# Shaping a minibinder against a YdhG-like protein

The target was a bacterial YdhG-like domain-containing protein. Its binding site combined strand residues with loops that offered hydrophobic side chains and exposed backbone.

Target sequence: MTGRASPAKAAVGDKPVFTYIAGLPQPQREIAEAIDKLAARTLPRLERSVKWGMAYYGVGEGWCFSSGGFAGHVKLMFINGVTLLDPVPPVTPVGMGKATRGVEIATRAELDEDLIATWMRQIASVQGIGGTRR

Starting binder, with 82 residues and three helices: MKKYKEERKELKKIKKALKKLYKIAKKKNASPEDLEIIAAMIDRIDDLLKDIEEGLTSKETVENIIEDLEEDYLELKKAILQ

Backbone model:
Amino acid sequence: MTGRASPAKAAVGDKPVFTYIAGLPQPQREIAEAIDKLAARTLPRLERSVKWGMAYYGVGEGWCFSSGGFAGHVKLMFINGVTLLDPVPPVTPVGMGKATRGVEIATRAELDEDLIATWMRQIASVQGIGGTRR
Amino acid sequence: MKKYKEERKELKKIKKALKKLYKIAKKKNASPEDLEIIAAMIDRIDDLLKDIEEGLTSKETVENIIEDLEEDYLELKKAILQ
């Protein structure tokens, strides 16, 4: 499930991501808001963009993870998570992705902030894949 | 049940082009990062096609994502084939 109206347009910046999150239905909106707030307090140099209809996050060397609304959950996916994260998040892409790993979060209560913040620090300490490249 | 016929056709066209680019990128020893980006775009298309099938998106949202995917595809193609 994606945001409504034009929040899905590709755009670099905080405001486009806040608009995307605000357009999500509940419970996805409160989950995505919590992830965004956690990212901001965990990563002081956080950069935001909307790409491919989802929120993307990085720390200057590109984007490292994404947060997107789907039916029944928010999907939080980490680029190269299979090699960069410990423990490895359990969700894999269905298709061709080999190294992306993540979690599906159905309720605000199941959002494990300590674990997710740990993953955010781990992935941001290495390289990302382009947050402002386009 | 046949919502967004033109948009679904365009998404499938972009997916096919990305699969072709993935094969070319592998043959040209593109970085693992570039390969993962192409894979992520393909996976996003599959997610979006599922959202369309389930009535969980809007035409405007799909059109905006198609535009974004096309722009990124052209940039990746240029970088890989240069």

Binder helices 2 and 3 flanked target W52, while helices 1 and 2 met target M96. All structures and outcomes here were computed, and none was measured. Each design was made from the best so far, called the reference, and its mutations were kept only if it became the new reference.

## Around target W52 and M96

Design 1 combined A39I and D68Y. Binder A39 had touched target M96, while D68 lay against target A10 and W52 and hydrogen-bonded to the latter's backbone. Versus the reference, the variant was predicted to be a far weaker binder. It could not be placed reliably, perhaps because the larger side chains crowded the interface.

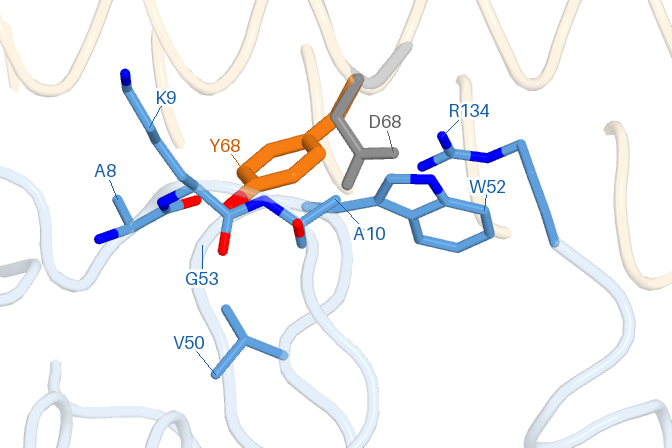
D68Y is overlaid on the earlier pose near target A10 and W52, with the old side chain gray, the new one orange and target residues blue. Each close-up shows one of several predicted models, with close polar atoms joined by dashes; the discussion ignores those that don't recur across predictions.

Design 2 made M41E and I65L. Both original residues had contacted target W52, and I65 also reached target G53. The computed verdict was greatly reduced binding. No dependable pose emerged. A charge beside the tryptophan ring may have been costly, although the leucine could also have contributed.

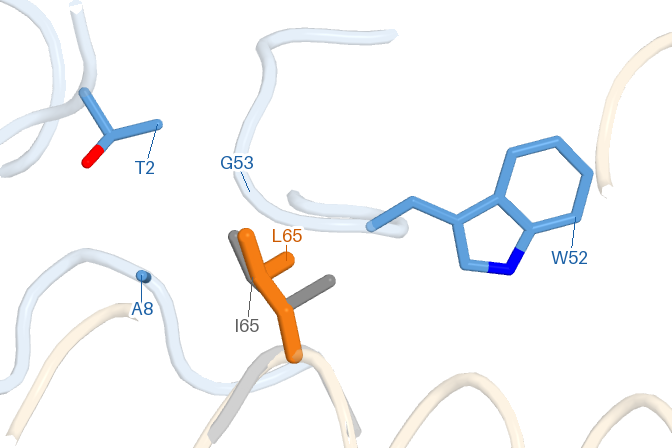
I65L is overlaid on the earlier pose beside target W52 and G53.

Design 3 carried E36D, D43V, D68P and D72N. These binder acids had hydrogen-bonded to the target: E36 to A99 and T100, D43 to the G95–G97 backbone, and the other two to W52. D72 also formed a salt bridge with target K51. With these mutations in place, the binder was expected to bind much worse. Its placement was uncertain. Several polar contacts were at risk, and proline may have distorted helix 3.

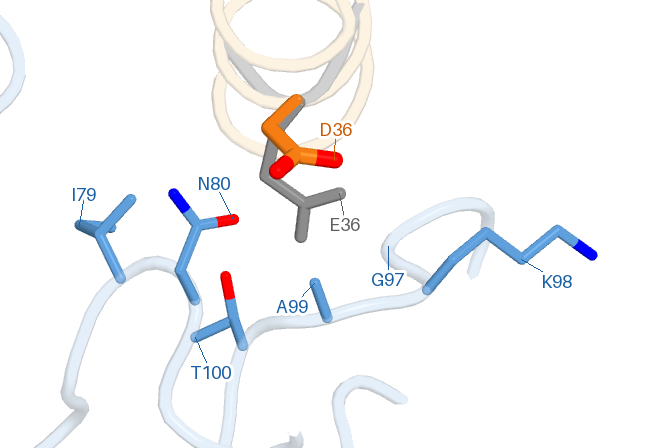
E36D is overlaid on the earlier pose near target I79, A99 and T100.

Design 4 introduced N64A and L69N in helix 3, where the old residues had met target K9 and W52, respectively. It was modelled as a far weaker hit than the reference. Both replacements only grazed the target, and binder D43 lost its hydrogen bond to target G97. Removing hydrophobic cover from the tryptophan was a plausible cause.

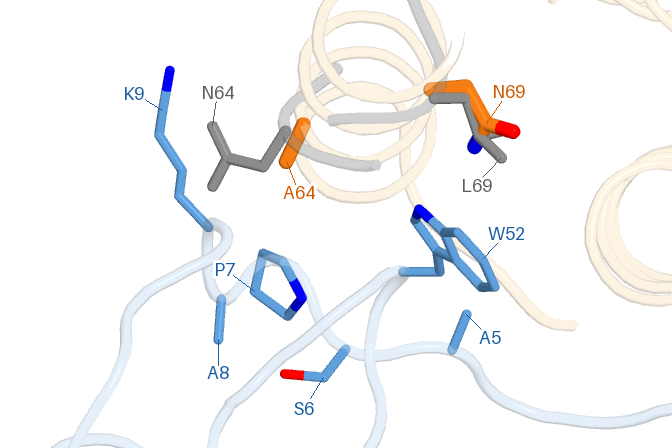
N64A and L69N are shown with target P7, K9 and W52.

Design 5 paired E33L with D43I in helix 2. E33 had only brushed the target, whereas D43 touched target P93 and bonded to the G95–G97 backbone. The prediction was a roughly equivalent binder, so the reference stayed. I43 kept the proline contact without the hydrogen bonds, while L33 and I37 reached target G130 and G131, respectively. New packing may have offset the polar losses.

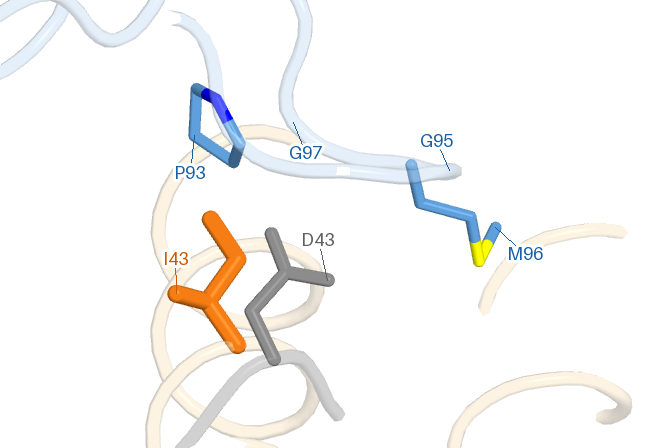
D43I is shown beside target P93, G95, M96 and G97.

Design 6 made R44L and T57L. In helix 2, R44 had rested against target W52 and M54 and bonded to the W52 backbone, while loop residue T57 grazed target T2. Carrying both mutations, the binder was severely impaired in predicted binding. L57 remained peripheral, and L44 kept the packing but lost the hydrogen bond, suggesting that arginine supplied more than bulk.

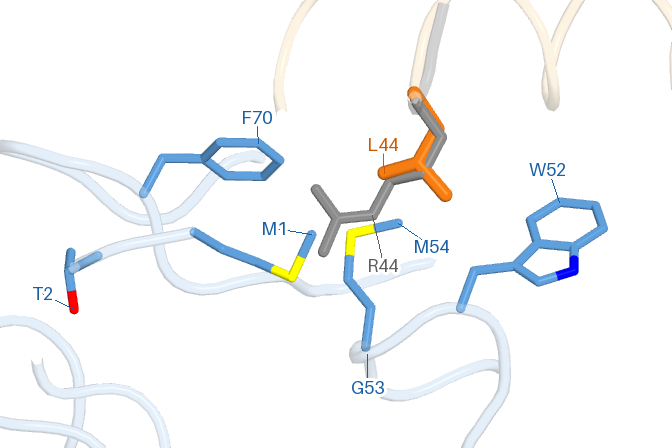
R44L is shown with target W52 and M54.

Design 7 combined Y22F in helix 1 with I65M. Y22 had touched target M96, and I65 target W52 and G53. Against the reference, this was computed to be the weaker binder. F22 kept its contact, but M65 lost target G53, and binder D68 shifted its hydrogen bond from target W52 to A10. Methionine may have unsettled the fit of helix 3.

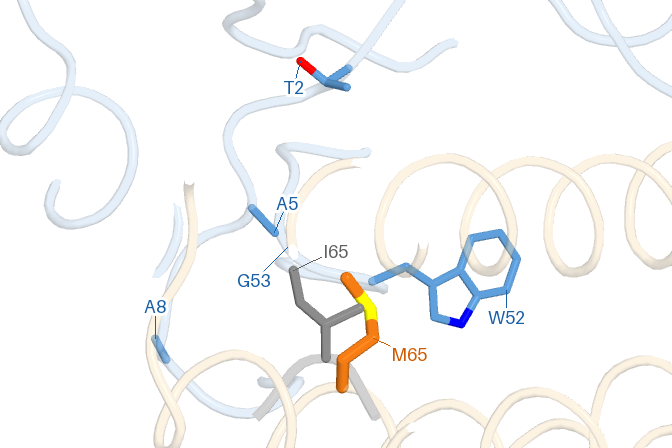
I65M is shown near target A8, W52 and G53.

## The strands and neighbouring loops

Design 8 introduced D47N and D51L in helix 2. D47 had contacted target F70 and formed a salt bridge with target K75, while D51 skimmed the target's N-terminus. The predicted verdict was sharply reduced binding. No reliable pose was found, leaving loss of the charge pair a reasonable but unconfirmed explanation.

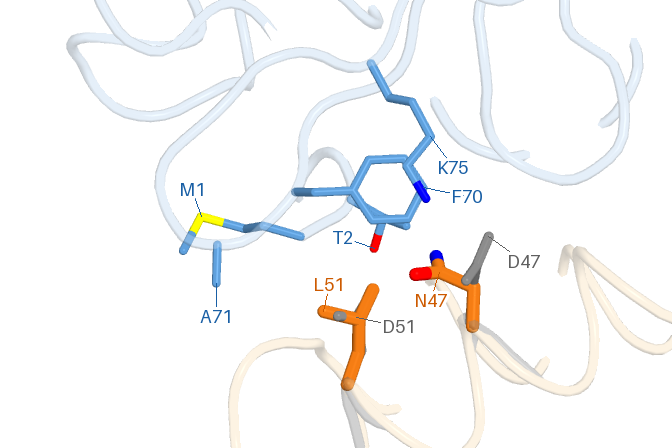
D47N and D51L are overlaid on the earlier pose near target F70 and K75.

Design 9 made A40E and D68L, replacing two neighbours of target W52. With these in place, the binder was expected to bind far worse. E40 gained a hydrogen bond to target Y56, but L68 retained only target A10. Binder R44 also lost its bond to target W52, and D72 its salt bridge. The new bond apparently could not compensate for this disrupted network.

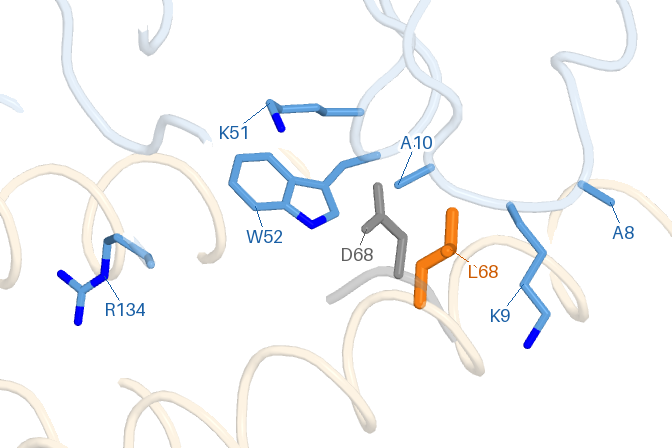
D68L is shown with target A10, K51 and W52.

Design 10 paired D68W with E71Y. D68 had held the backbone of target W52, while E71 had no lasting contact. The result was a much weaker predicted hit. Its pose was unresolved, possibly because tryptophan could neither fit the aspartate's space nor reproduce its hydrogen bond.

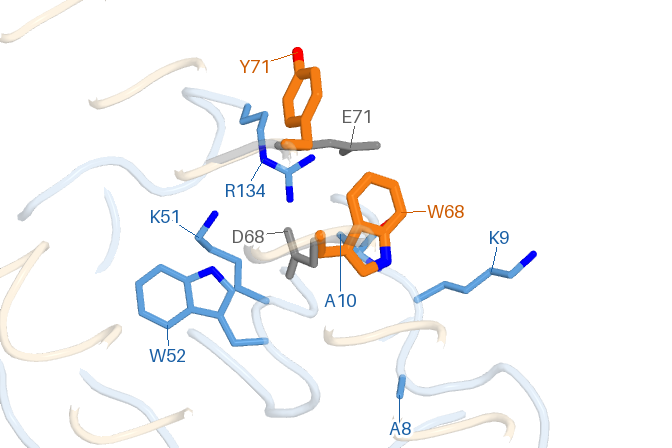
D68W and E71Y are overlaid on the earlier pose near target W52 and R134.

## The target's N-terminal segment and the interface rim

Design 11 carried I37L and T61D. In helix 2, I37 had touched target I129, and in helix 3, T61 had grazed target A5 and A8. The prediction was an improved binder, which became the reference. L37 now met target W52, while D61 lay against target A8 and, along with binder N64, hydrogen-bonded to target S6. Either better tryptophan burial or the new polar contacts could have explained the gain.

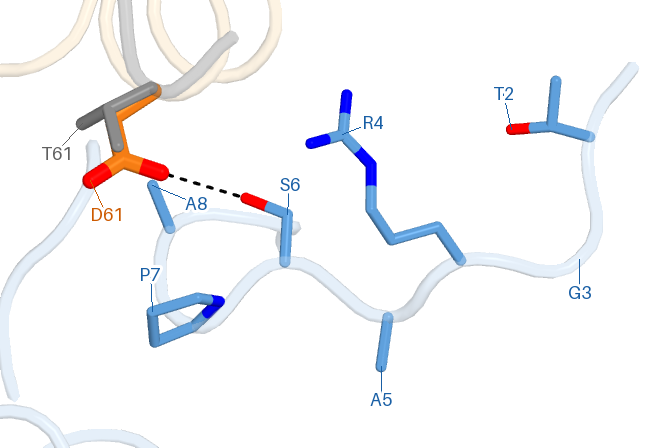
T61D is shown beside target A5, S6 and A8.

Design 12 made K19A, at a helix 1 position without a stable contact, and D61P, at the partner of target S6. Carrying these, the binder was impaired in computed binding relative to the reference. A19 made no lasting contact, and P61 merely brushed target A5 and A8. Losing the serine hydrogen bond was a likely cost.

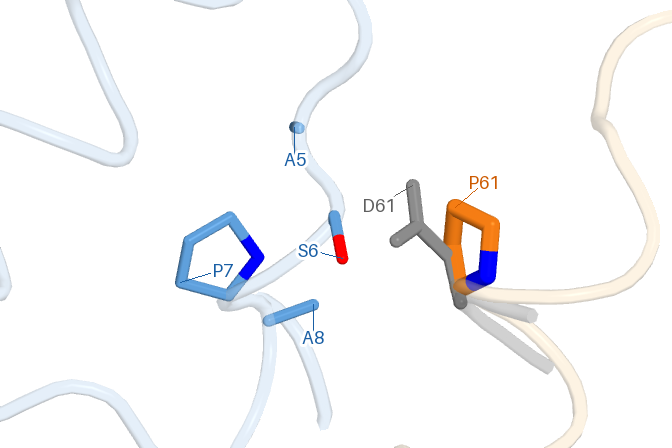
D61P is shown with target A5, S6 and A8.

Design 13 combined D61L with E75W, replacing the same partner of target S6 and a glutamate that skimmed target R133. Versus the reference, it was predicted to bind more weakly. L61 met target P7 and W75 met target R133, but binder N64 and I65 lost target A8. As with proline, this suggested that position 61 benefited from a hydrogen-bonding side chain.

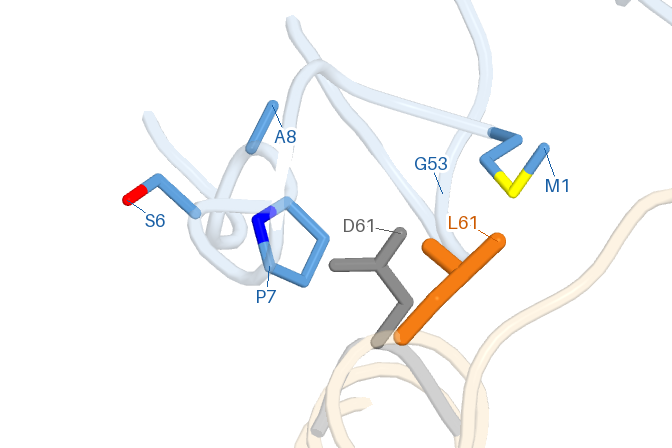
D61L is shown with target S6, P7 and A8.

Design 14 introduced E36T, L56R, E60K and E75D. E36 had bonded to target T100 and touched target I129, and L56 had met target A71. E60 and E75 made only glancing contacts. The computed verdict was reduced binding. T36 touched only target I79, R56 kept its contact, K60 met target S6, and D75 had no steady partner. Threonine was perhaps too short to replace the glutamate.

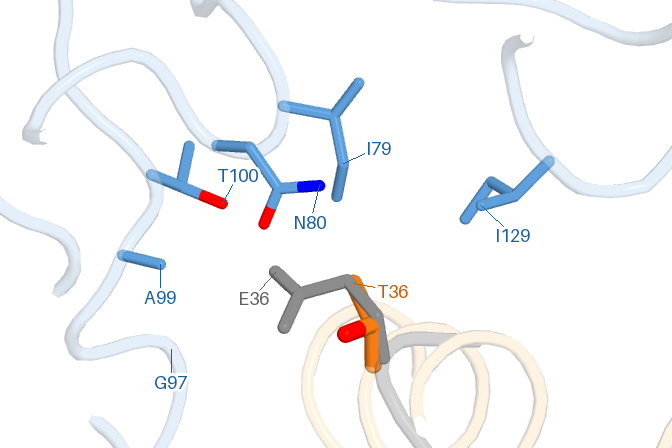
E36T is shown near target I79, T100 and I129.

Design 15 made A39E, M41T, D43S and N64S. A39 and D43 had engaged the target's M96 loop, M41 its W52, and N64 its S6, A8 and K9. With these mutations, the binder was expected to bind far worse. It had no trustworthy placement. A charge beside the target methionine and shorter side chains elsewhere may have loosened several patches at once.

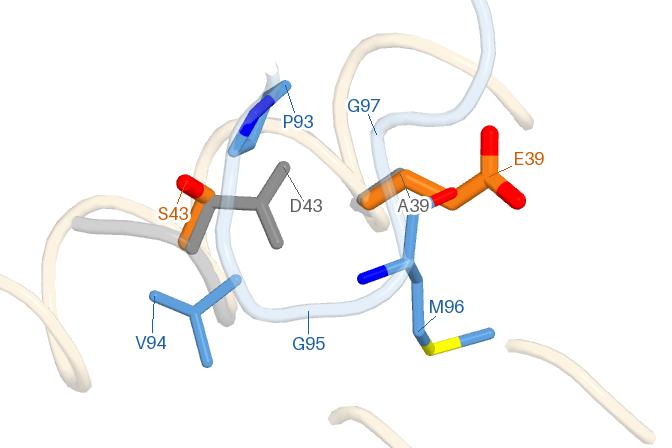
D43S and A39E are overlaid on the earlier pose near target G95, M96 and G97.

## The contact faces of helices 2 and 3

Design 16 carried A40M, E63D, N64A and E71Y. A40 had touched target W52, N64 had bonded to target S6, E71 had grazed target R134, and E63 had no stable partner. It was modelled as a stronger hit and became the reference.

M40 spanned target W52 and I79, plausibly filling hydrophobic space, although no mutation was tested alone. A64 lost the hydrogen bond but kept target A8 and K9, while contacts at 63 and 71 hardly changed. The tolerance of N64A here pointed toward L69N as the trouble in design 4.

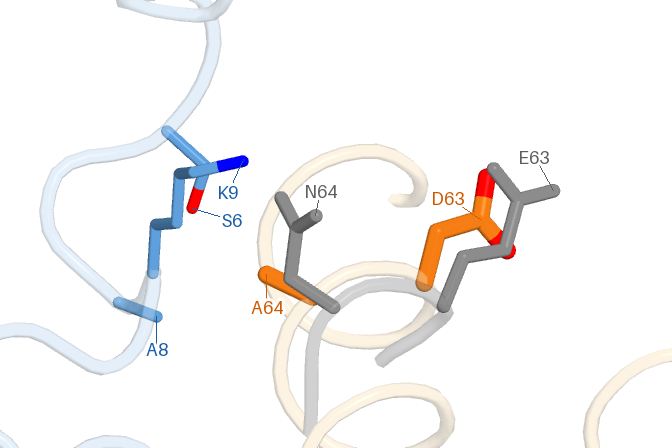
N64A and E63D are shown with target S6, A8 and K9.

Design 17 paired D46V with A79K. D46 had lacked a steady contact, and A79 had brushed target R133. The predicted verdict was an improved binder, and both mutations were carried forward. K79 had no lasting partner, but V46 and D47 now met target V94, and binder K19 reached target M96. Offering the target valine a nonpolar neighbour probably helped.

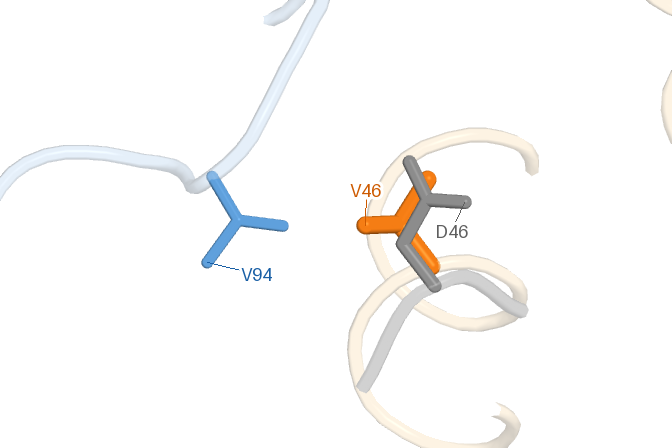
D46V is shown beside target V94.

Design 18 made E36I, V46I, A64V and D68K. E36 had bonded to the backbone of target A99, V46 had touched target V94, and A64 target A8 and K9. D68 had both its bond to target W52 and a salt bridge with target R134. Carrying these mutations, the binder was greatly impaired in predicted binding. I46 kept its contact, but V64 disengaged, and I36 and K68 made only packing contacts. Reversing the charge near the target arginine may have compounded the lost hydrogen bonds.

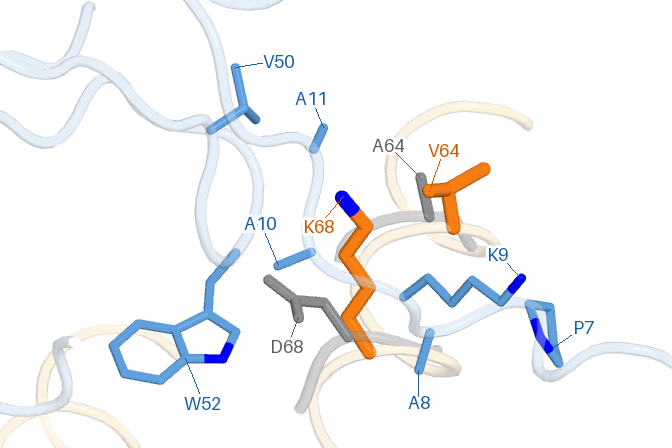
D68K and A64V are shown with target A8, K9 and W52.

Design 19 combined Y22S, D61N, E67W and D68V. Y22 had contacted target M96, D61 and D68 had held their polar partners, and E67 had formed a salt bridge with target K9. Versus the reference, it was computed to be a far weaker binder. S22 scarcely reached the methionine and N61 disengaged. W67 lay against target S6 and P7, and V68 against target W52, but this packing seemed a poor substitute for the polar contacts.

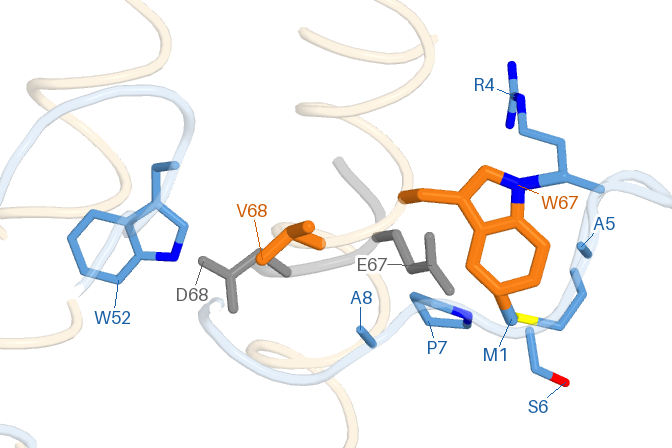
D68V and E67W are shown with target S6, P7 and W52.

## The whole interface

Design 17 was the best overall, with a confidently modelled interface and far better predicted binding than the start. It carried I37L, A40M, D46V, T61D, E63D, N64A, E71Y and A79K.

Final sequence: MKKYKEERKELKKIKKALKKLYKIAKKKNASPEDLELIAMMIDRIVDLLKDIEEGLTSKEDVDAIIEDLEYDYLELKKKILQ

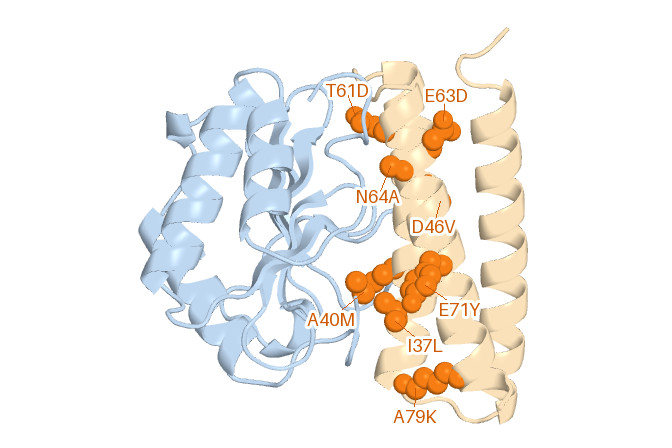
The final complex is shown with the target pale blue, the binder pale orange and side chains that differ from the start as orange spheres.

Because mutations always came in groups, the preferences of single positions remained inferences. The predictions favored a hydrophobic collar around target W52, formed by binder L37, M40, M41, I65 and L69. A second patch placed binder Y22, A39 and I42 against target M96, and V46 against target V94.

Around these patches, the favored designs had well-placed charged side chains. Binder R44 and D68 bonded to the backbone of target W52, D61 to target S6, and E36 to target A99 or T100. Binder acids D47, E67, D68 and D72 paired with target K75, K9, R134 and K51, respectively. Binder D43 held the target's G95–G97 backbone, though isoleucine was tolerated there alongside E33L.

The predictions argued against polar replacements at binder positions 41 and 69, larger residues at 39, and giving up R44, D47 or D61. Most consistently, they favored keeping D68, since every design that replaced it was predicted to bind far worse.